An arginine on a target strand borders a hydrophobic patch, where it meets both a phenylalanine and an aspartate of the binder. The target is an ADP ribosyltransferase domain-containing protein from Listeria monocytogenes, possibly one domain of it, and the binder is a 72-residue minibinder.

Target sequence: MENRLPIETNHFKLLALRDYCFTQFRDINLILRENISTKAEFDRLYALTYGTGSITETMFNNFILNINQLDEIFQSRKCEHSIVTYRKFNSEKILNLAVGNTFIDKGFVSTSINKDNLKNVLHSDVLKYDAVAKIVIPVDTPCVYIGDVFNRNETELLLDRGLEYKLISIEDTIFTFEIV

Starting binder: FFDDNDIDDRRDKVDQFIRLVAKEIGEYGFPEEADRVFQNASTALNRLGITEEEVEEEYPDFYDAYLEYLAQ

A model of the two together, with the target as the first chain:
């Protein structure tokens, strides 16, 4: 049986995905991970985290609207089969991580279903991004494949926010996680 | 736990967006959501510290579309 990846076809929801994947992923995920509710909070925490640029109230409201649109996508879009997907991440964050540990990421998580395309999703080969998360996604995990939209030459699978990850194994620089 | 701190990845994604926008406007004209598109683009370029001169040199098709948009 050929397994299909969940896709989005609604025009307005695709606009939210486009804003997220090209320009707003840092903004949206900062809001989610820091539980930001006001523009003043946002401007302060963004400057502390990334060190640049305030935004207009209109842009902040767009981040909020896009979060709501993304939440609507993930209410219905989910994998019909188990998927293995990949992401590079900062090896310094894993120095004390042990098998059996779990964590929740309050943000959306960009991944690639093709391990060989990680370089195209993440430009950096810097040493701090030398670890690979191999993420086992069980059936019915909320996710959406966006590799075939926006004229991208990528294999991006976007995972819902608020998922819980359990570290199953460590093999050299490959860390296997399972969504629980 | 995961983070979005890879500055090179952000630059690449903005580059892709700017080129996509220029191509779409060249093929189909200004979209209904043009205000949203140009607000996103200008915010992202400004945050990367990319100057107007750099936009004109690096993204001439986008720059021309943006000037036309502003003239409306």
């Amino acid at each position: 049986m050929e397994n299909r990846l969940p896709i989005e076809t609604n025009h307005f929801k695709l606009l939210a995905l486009r804003d997220y994947c090209f320009t707003q992923f840092r903004d949206i995920n900062l809001i989610l991970r820091e539980n930001i509710s006001t523009k003043a909070e946002f401007d302060r925490l963004y400057a502390l985290t990334y060190g640049t640029g305030s935004i207009t109230e209109t842009m902040f409201n767009n981040f909020i609207l896009n979060i709501n649109q993304l939440d609507e996508i993930f209410q219905s879009r989910k994998c019909e089969h188990s998927i293995v997907t990949y992401r590079k991440f900062n090896s310094e964050k894993i120095l004390n991580l042990a098998v059996g540990n779990t964590f929740i990421d309050k943000g959306f998580v960009s991944t690639s279903i093709n391990k060989d395309n990680l370089k195209n999703v993440l430009h950096s080969d810097v040493l701090k991004y030398d670890a690979v998360a191999k993420i086992v996604i069980p059936v019915d995990t909320p996710c959406v494949y966006i590799g075939d939209v926006f004229n991208r030459n990528e294999t991006e699978l976007l995972l819902d926010r608020g998922l819980e990850y359990k570290l199953i194994s460590i093999e050299d620089t490959i860390f296997t996680f399972e969504i629980v | 736990f995961f983070d979005d701190n890879d500055i090179d990845d952000r630059r690449d994604k903005v580059d892709q967006f700017i080129r996509l926008v220029a191509k779409e406007i060249g093929e189909y004209g200004f979209p209904e959501e043009a205000d949203r598109v140009f607000q996103n683009a200008s915010t992202a370029l400004n945050r990367l510290g990319i100057t107007e001169e750099e936009v004109e040199e690096e993204y001439p098709d986008f720059y021309d579309a943006y000037l036309e948009y502003l003239a409306q």

The binder's N-terminal loop reaches this arginine, target Arg87, while two binder helices lie against the target's helical surface. Structures and outcomes here are computed, not measured, and reflect a prediction model's judgment of the interface. Each mutant is made from, and compared with, the current lead, initially the starting binder.

Q: What happens with phenylalanine in place of binder Asn5 and isoleucine in place of Arg47?

A: The pair is predicted to destabilize the complex greatly. Position 5 trades a backbone hydrogen bond to target Arg26 for packing against target Tyr50. On helix 2, Ile47 still meets target Tyr46 but cannot keep the salt bridge to target Asp27. Either polar loss could matter.

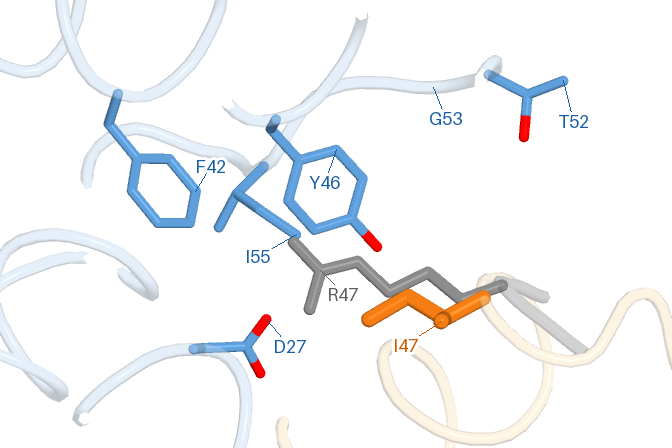
Isoleucine in place of Arg47 near target Asp27 and Tyr46, with the old side chain gray, the new orange and target residues blue. The close-ups each come from a single predicted structure, whose polar contacts are dashed; only those that persist from model to model count as bonds in the text.

Q: What about isoleucine in place of Phe2 and methionine in place of Asp9?

A: This mutant ranks lower. Phe2 nestles among target Phe89, Phe103, Val109 and Tyr165, whereas Ile2 only grazes target Arg33 and Lys93. Binder Phe1 picks up some vacated contacts and Met9 reaches target Tyr129, apparently without compensating.

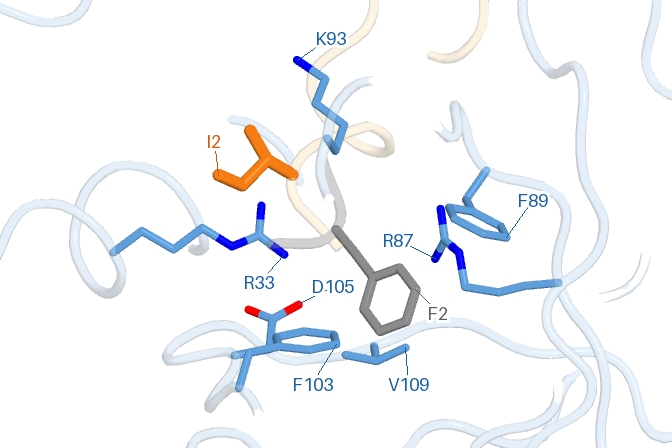
Isoleucine in place of Phe2, with target Arg87, Phe89 and Phe103.

Q: How does the binder fare with isoleucine in place of Phe17 and glutamate in place of Arg36?

A: The predicted effect is strongly negative. In the current lead, Phe17 on helix 1 rests on target Arg18, Phe22 and Thr23, and binder Arg36 pairs with target Asp19. The mutant cannot be placed reliably, so there are no new contacts to interpret.

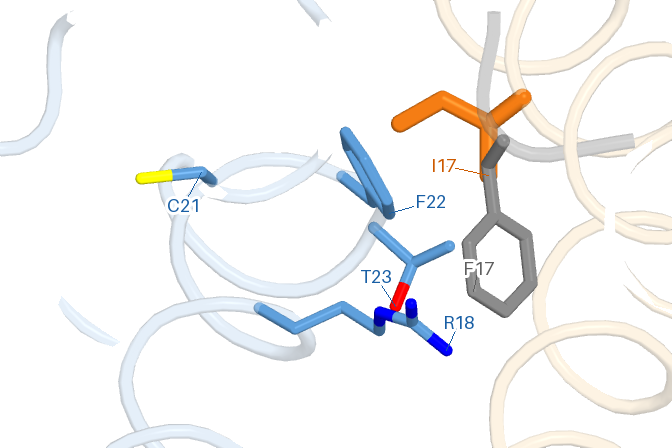
Isoleucine in place of Phe17, with target Arg18, Phe22 and Thr23.

Q: What does glutamine in place of Asp3 do?

A: It is expected to hurt. Asp3 ties the loop to target Lys93 by a salt bridge and to target Arg87 and Tyr129 by hydrogen bonds. Neutral glutamine merely leans on target Arg33, suggesting that this basic region prefers an acid.

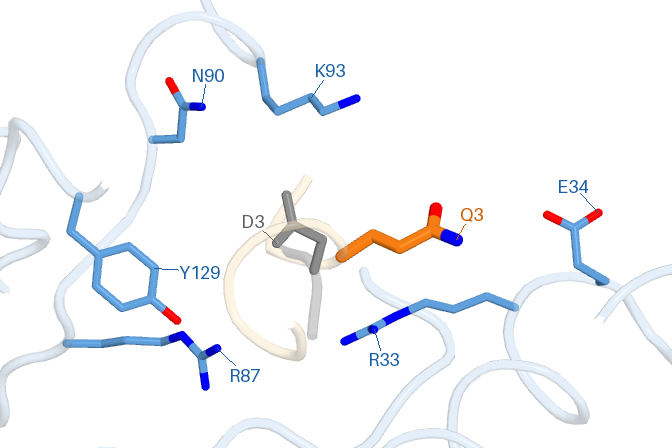
Glutamine in place of Asp3, with target Arg33, Lys93 and Tyr129.

Q: And tyrosine in place of Phe1?

A: The ranking hardly moves. The more polar ring leaves target Ile94, Leu97 and Phe103 for target Arg33 and Asp105, so the terminus seems adaptable. The starting binder remains the current lead.

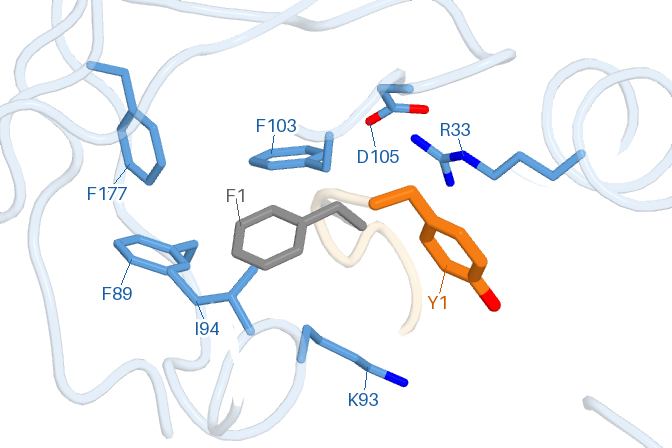
Tyrosine in place of Phe1, with target Arg33, Phe103 and Asp105.

Q: What follows from aspartate in place of Asn5 and glutamine in place of Arg36?

A: Together they are predicted to stabilize the complex, and both are kept. Asp5 gains a hydrogen bond to target Tyr50 and a salt bridge to target Lys128. Gln36 gives up target Asp19 and Asn66 to lie against target Asn62. The new loop bonds may outweigh that loss, but neither substitution is tested alone.

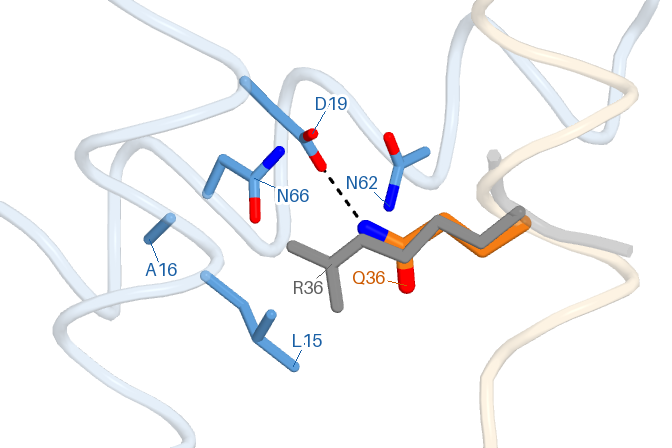
Glutamine in place of Arg36, with target Asp19, Asn62 and Asn66.

Q: How does glutamine in place of Asp8 compare?

A: It ranks about level and is not kept. Asp8, early in helix 1, only brushes target Ser124, and glutamine finds no lasting partner, so little seems at stake.

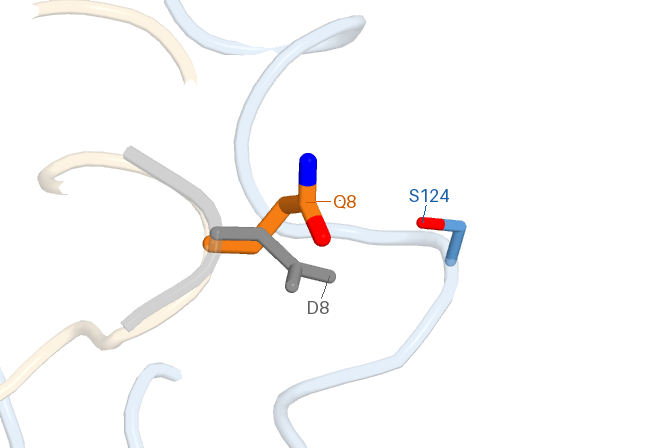
Glutamine in place of Asp8, with target Ser124.

Q: What about methionine in place of Phe2 and tyrosine in place of Arg47?

A: The predicted effect is negative. Flexible Met2 leaves the hydrophobic patch, binder Phe1 partly fills in, and binder Asp3 loses its polar bonds. Tyr47 hydrogen-bonds to target Arg26 but forfeits the bridge to target Asp27. Either site could be responsible.

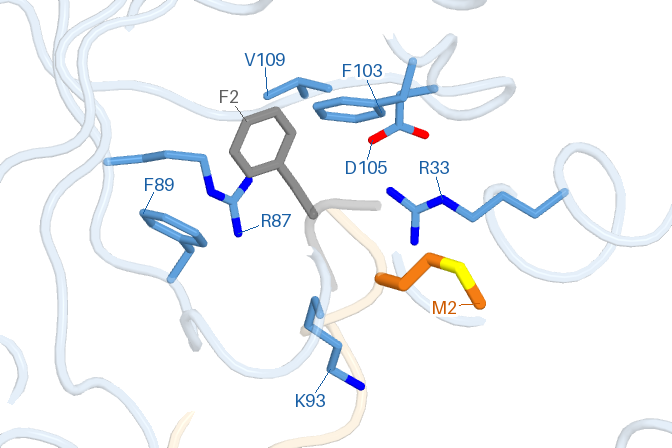
Methionine in place of Phe2, with target Arg33, Phe89 and Lys93.

Q: What comes of arginine in place of Lys13 and isoleucine in place of Arg47?

A: The mutant ranks far lower. Arg13 keeps lysine's contacts with target Phe22 and Phe25, while Ile47 again loses the bridge to target Asp27. Ile47 appears in two large setbacks, which implicates it without isolating it.

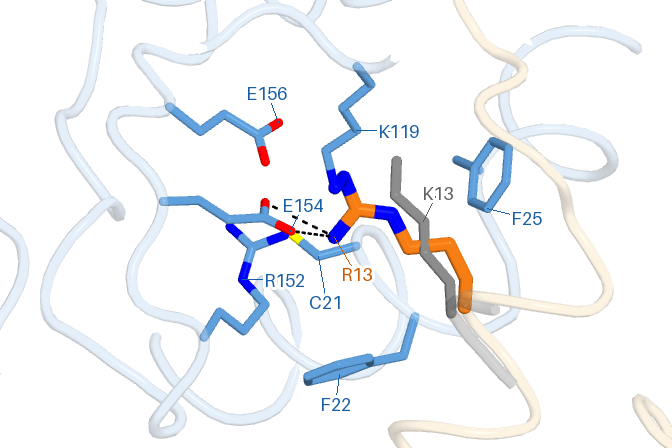
Arginine in place of Lys13, with target Phe22, Phe25 and Arg152.

Q: What does tyrosine in place of Phe1 do now that Asp5 and Gln36 are present?

A: The predicted effect is again neutral, and Phe1 stays. Either ring only skims target Lys93, Phe103 and Asp105, which probably leaves the added hydroxyl little to do.

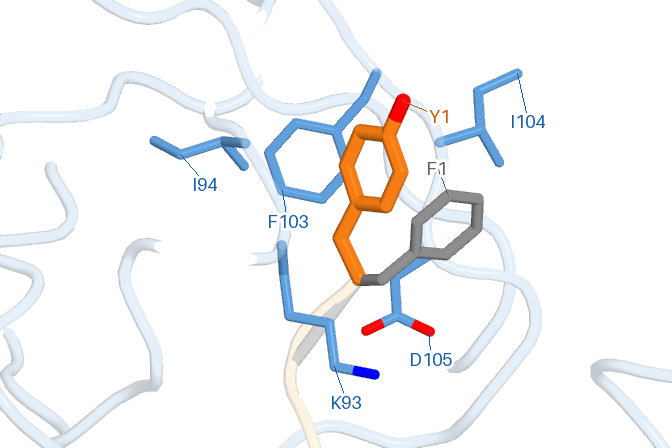
Tyrosine in place of Phe1, with target Lys93, Phe103 and Asp105.

Q: How does methionine in place of Lys13 fare?

A: It is predicted to destabilize the complex. Methionine removes a positive charge near target Arg152, which looks attractive, but it contacts only target Phe22, whereas lysine also reaches target Phe25. That packing may be worth more than relief from repulsion.

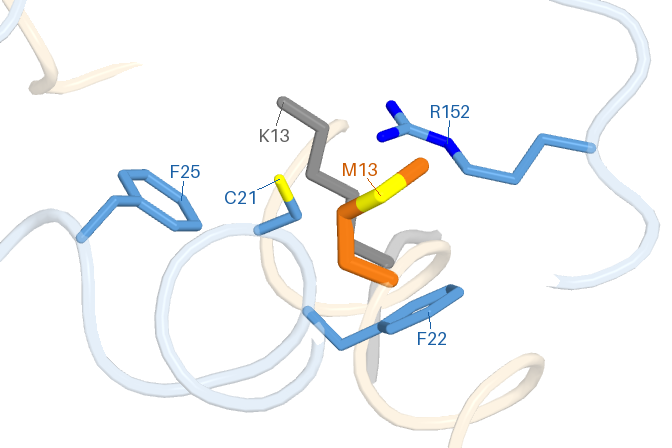
Methionine in place of Lys13, with target Phe22, Phe25 and Arg152.

Q: What happens with methionine in place of Phe1 and valine in place of Phe17?

A: This is expected to hurt badly, and no dependable binding mode emerges. Phe1 is only loosely engaged in the current lead, so suspicion falls on position 17, where smaller, branched side chains probably cannot cover target Phe22 and its neighbours.

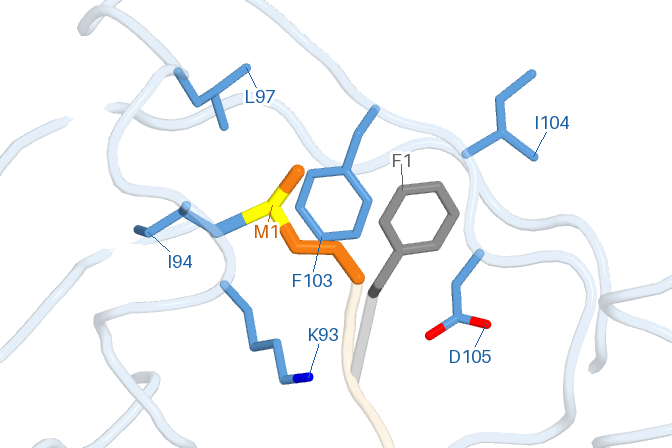
Methionine in place of Phe1, with target Ile94, Leu97 and Phe103.

Q: And aspartate in place of Glu33?

A: The predicted effect is positive, and Asp33 joins the current lead. In the loop between the binder's helices, glutamate lies against target Leu15. The shorter acid instead forms a salt bridge with target Arg18, plausibly a better use of the same charge.

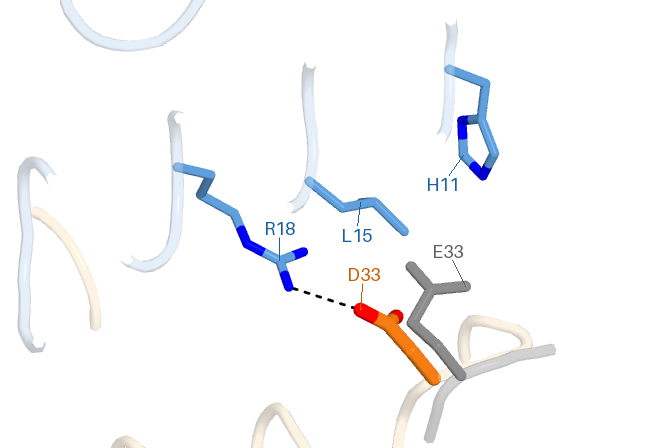
Aspartate in place of Glu33, with target Leu15 and Arg18.

Q: What follows from glutamine in place of Asp4 and tyrosine in place of Asp9?

A: The ranking is essentially unchanged, and neither is kept. Gln4 loses bonds to target Asn29 and Arg33 but finds target Ser110, while Tyr9 adds packing against target Phe25, Val121 and Leu122. Gains and losses may cancel.

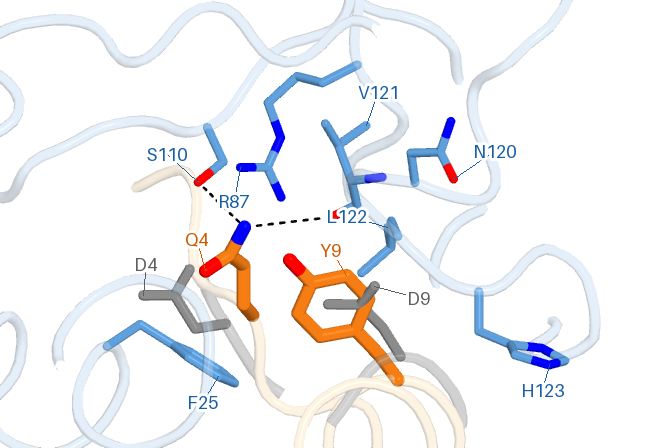
Glutamine in place of Asp4 and tyrosine in place of Asp9, with target Phe25, Ser110 and Val121.

Q: What about tyrosine in place of Arg10 and arginine in place of Gln39?

A: The pair is expected to help, and both are carried forward. Tyr10 preserves packing against target Phe25 and Arg26 without putting a positive charge beside the latter. Arg39 settles onto target Thr58 and Met59, which glutamine scarcely reaches. Either could contribute.

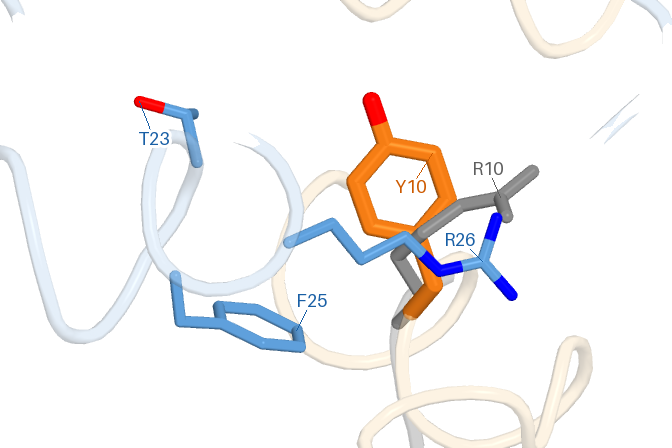
Tyrosine in place of Arg10, with target Phe25 and Arg26.

Q: How do threonine in place of Asp12 and serine in place of Arg39 compare?

A: Little change is predicted, so the current lead stands. Thr12 sheds both an attraction to target Lys119 and a repulsion from target Glu154. Ser39 loses most of arginine's packing, hinting that the previous gain owes more to Tyr10.

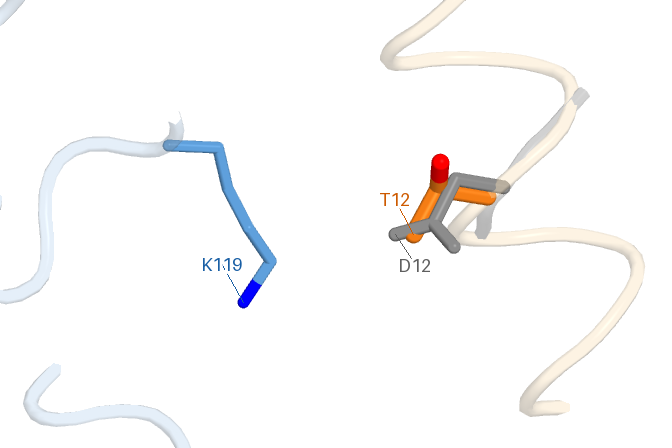
Threonine in place of Asp12, with target Lys119.

Q: What comes of isoleucine in place of Asp6 and aspartate in place of Tyr10?

A: This mutant ranks lower. Ile6 loses a salt bridge to target Lys88. Asp10 gains one to target Arg26 but surrenders the ring's contact with target Phe25. The new charge pair apparently cannot repay these losses.

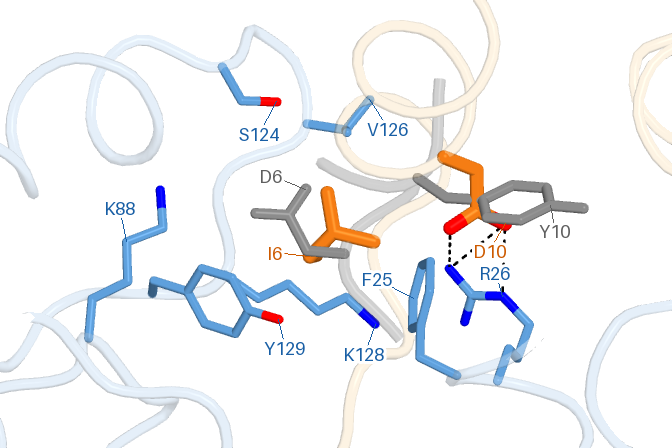
Isoleucine in place of Asp6 and aspartate in place of Tyr10, with target Phe25, Arg26 and Lys88.

Q: What happens with alanine in place of Leu20 and proline in place of Arg47?

A: They are predicted to destabilize the complex. Alanine falls short of target Phe22 and Phe150, both of which leucine contacts. Pro47 meets target Tyr50 but abandons target Asp27, and may also strain helix 2.

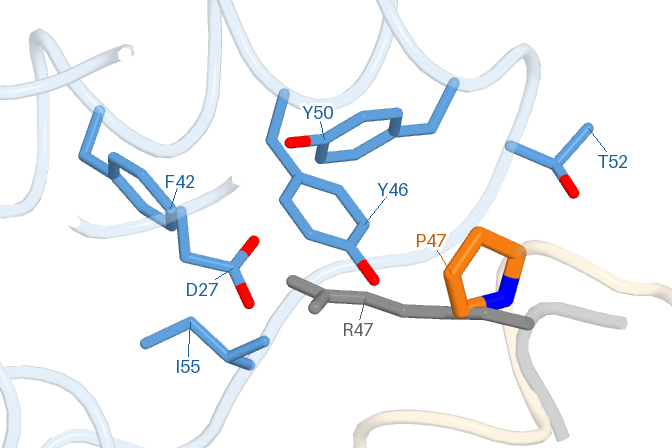
Proline in place of Arg47, with target Asp27, Tyr46 and Tyr50.

The best design overall carries Asp5, Tyr10, Asp33, Gln36 and Arg39, and ranks far higher than the start, with a confidently predicted interface.

Final binder: FFDDDDIDDYRDKVDQFIRLVAKEIGEYGFPEDADQVFRNASTALNRLGITEEEVEEEYPDFYDAYLEYLAQ

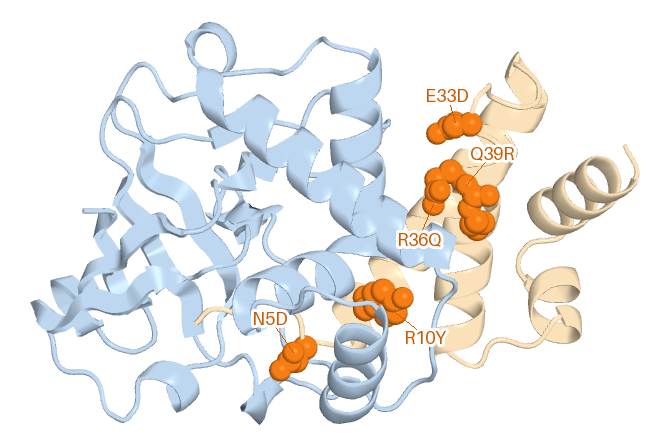
The final complex, with the target pale blue, the binder pale orange and side chains that differ from the start as orange spheres.

For this target, the predictions favor an aromatic anchor followed by acids: binder Phe2 in the patch around target Phe89 and Phe103, then Asp3 facing target Lys93. Aspartates at binder positions 4 to 6 suit the basic surroundings, though their individual worth is less certain. Along helix 1, the favored set is Tyr10, Lys13, Phe17 and Leu20, whose rings and long side chains cover target Phe22 and Phe25. Farther on, the predictions favor a short acid at binder position 33 for target Arg18, and arginine at 47 for target Asp27.

Binder positions 1, 8, 12 and 39 appear more tolerant. The predictions argue against aliphatic replacements for Phe2 or Phe17, neutralizing Asp3 or Lys13, and giving up Arg47, although the evidence for both phenylalanines and the arginine comes only from paired substitutions.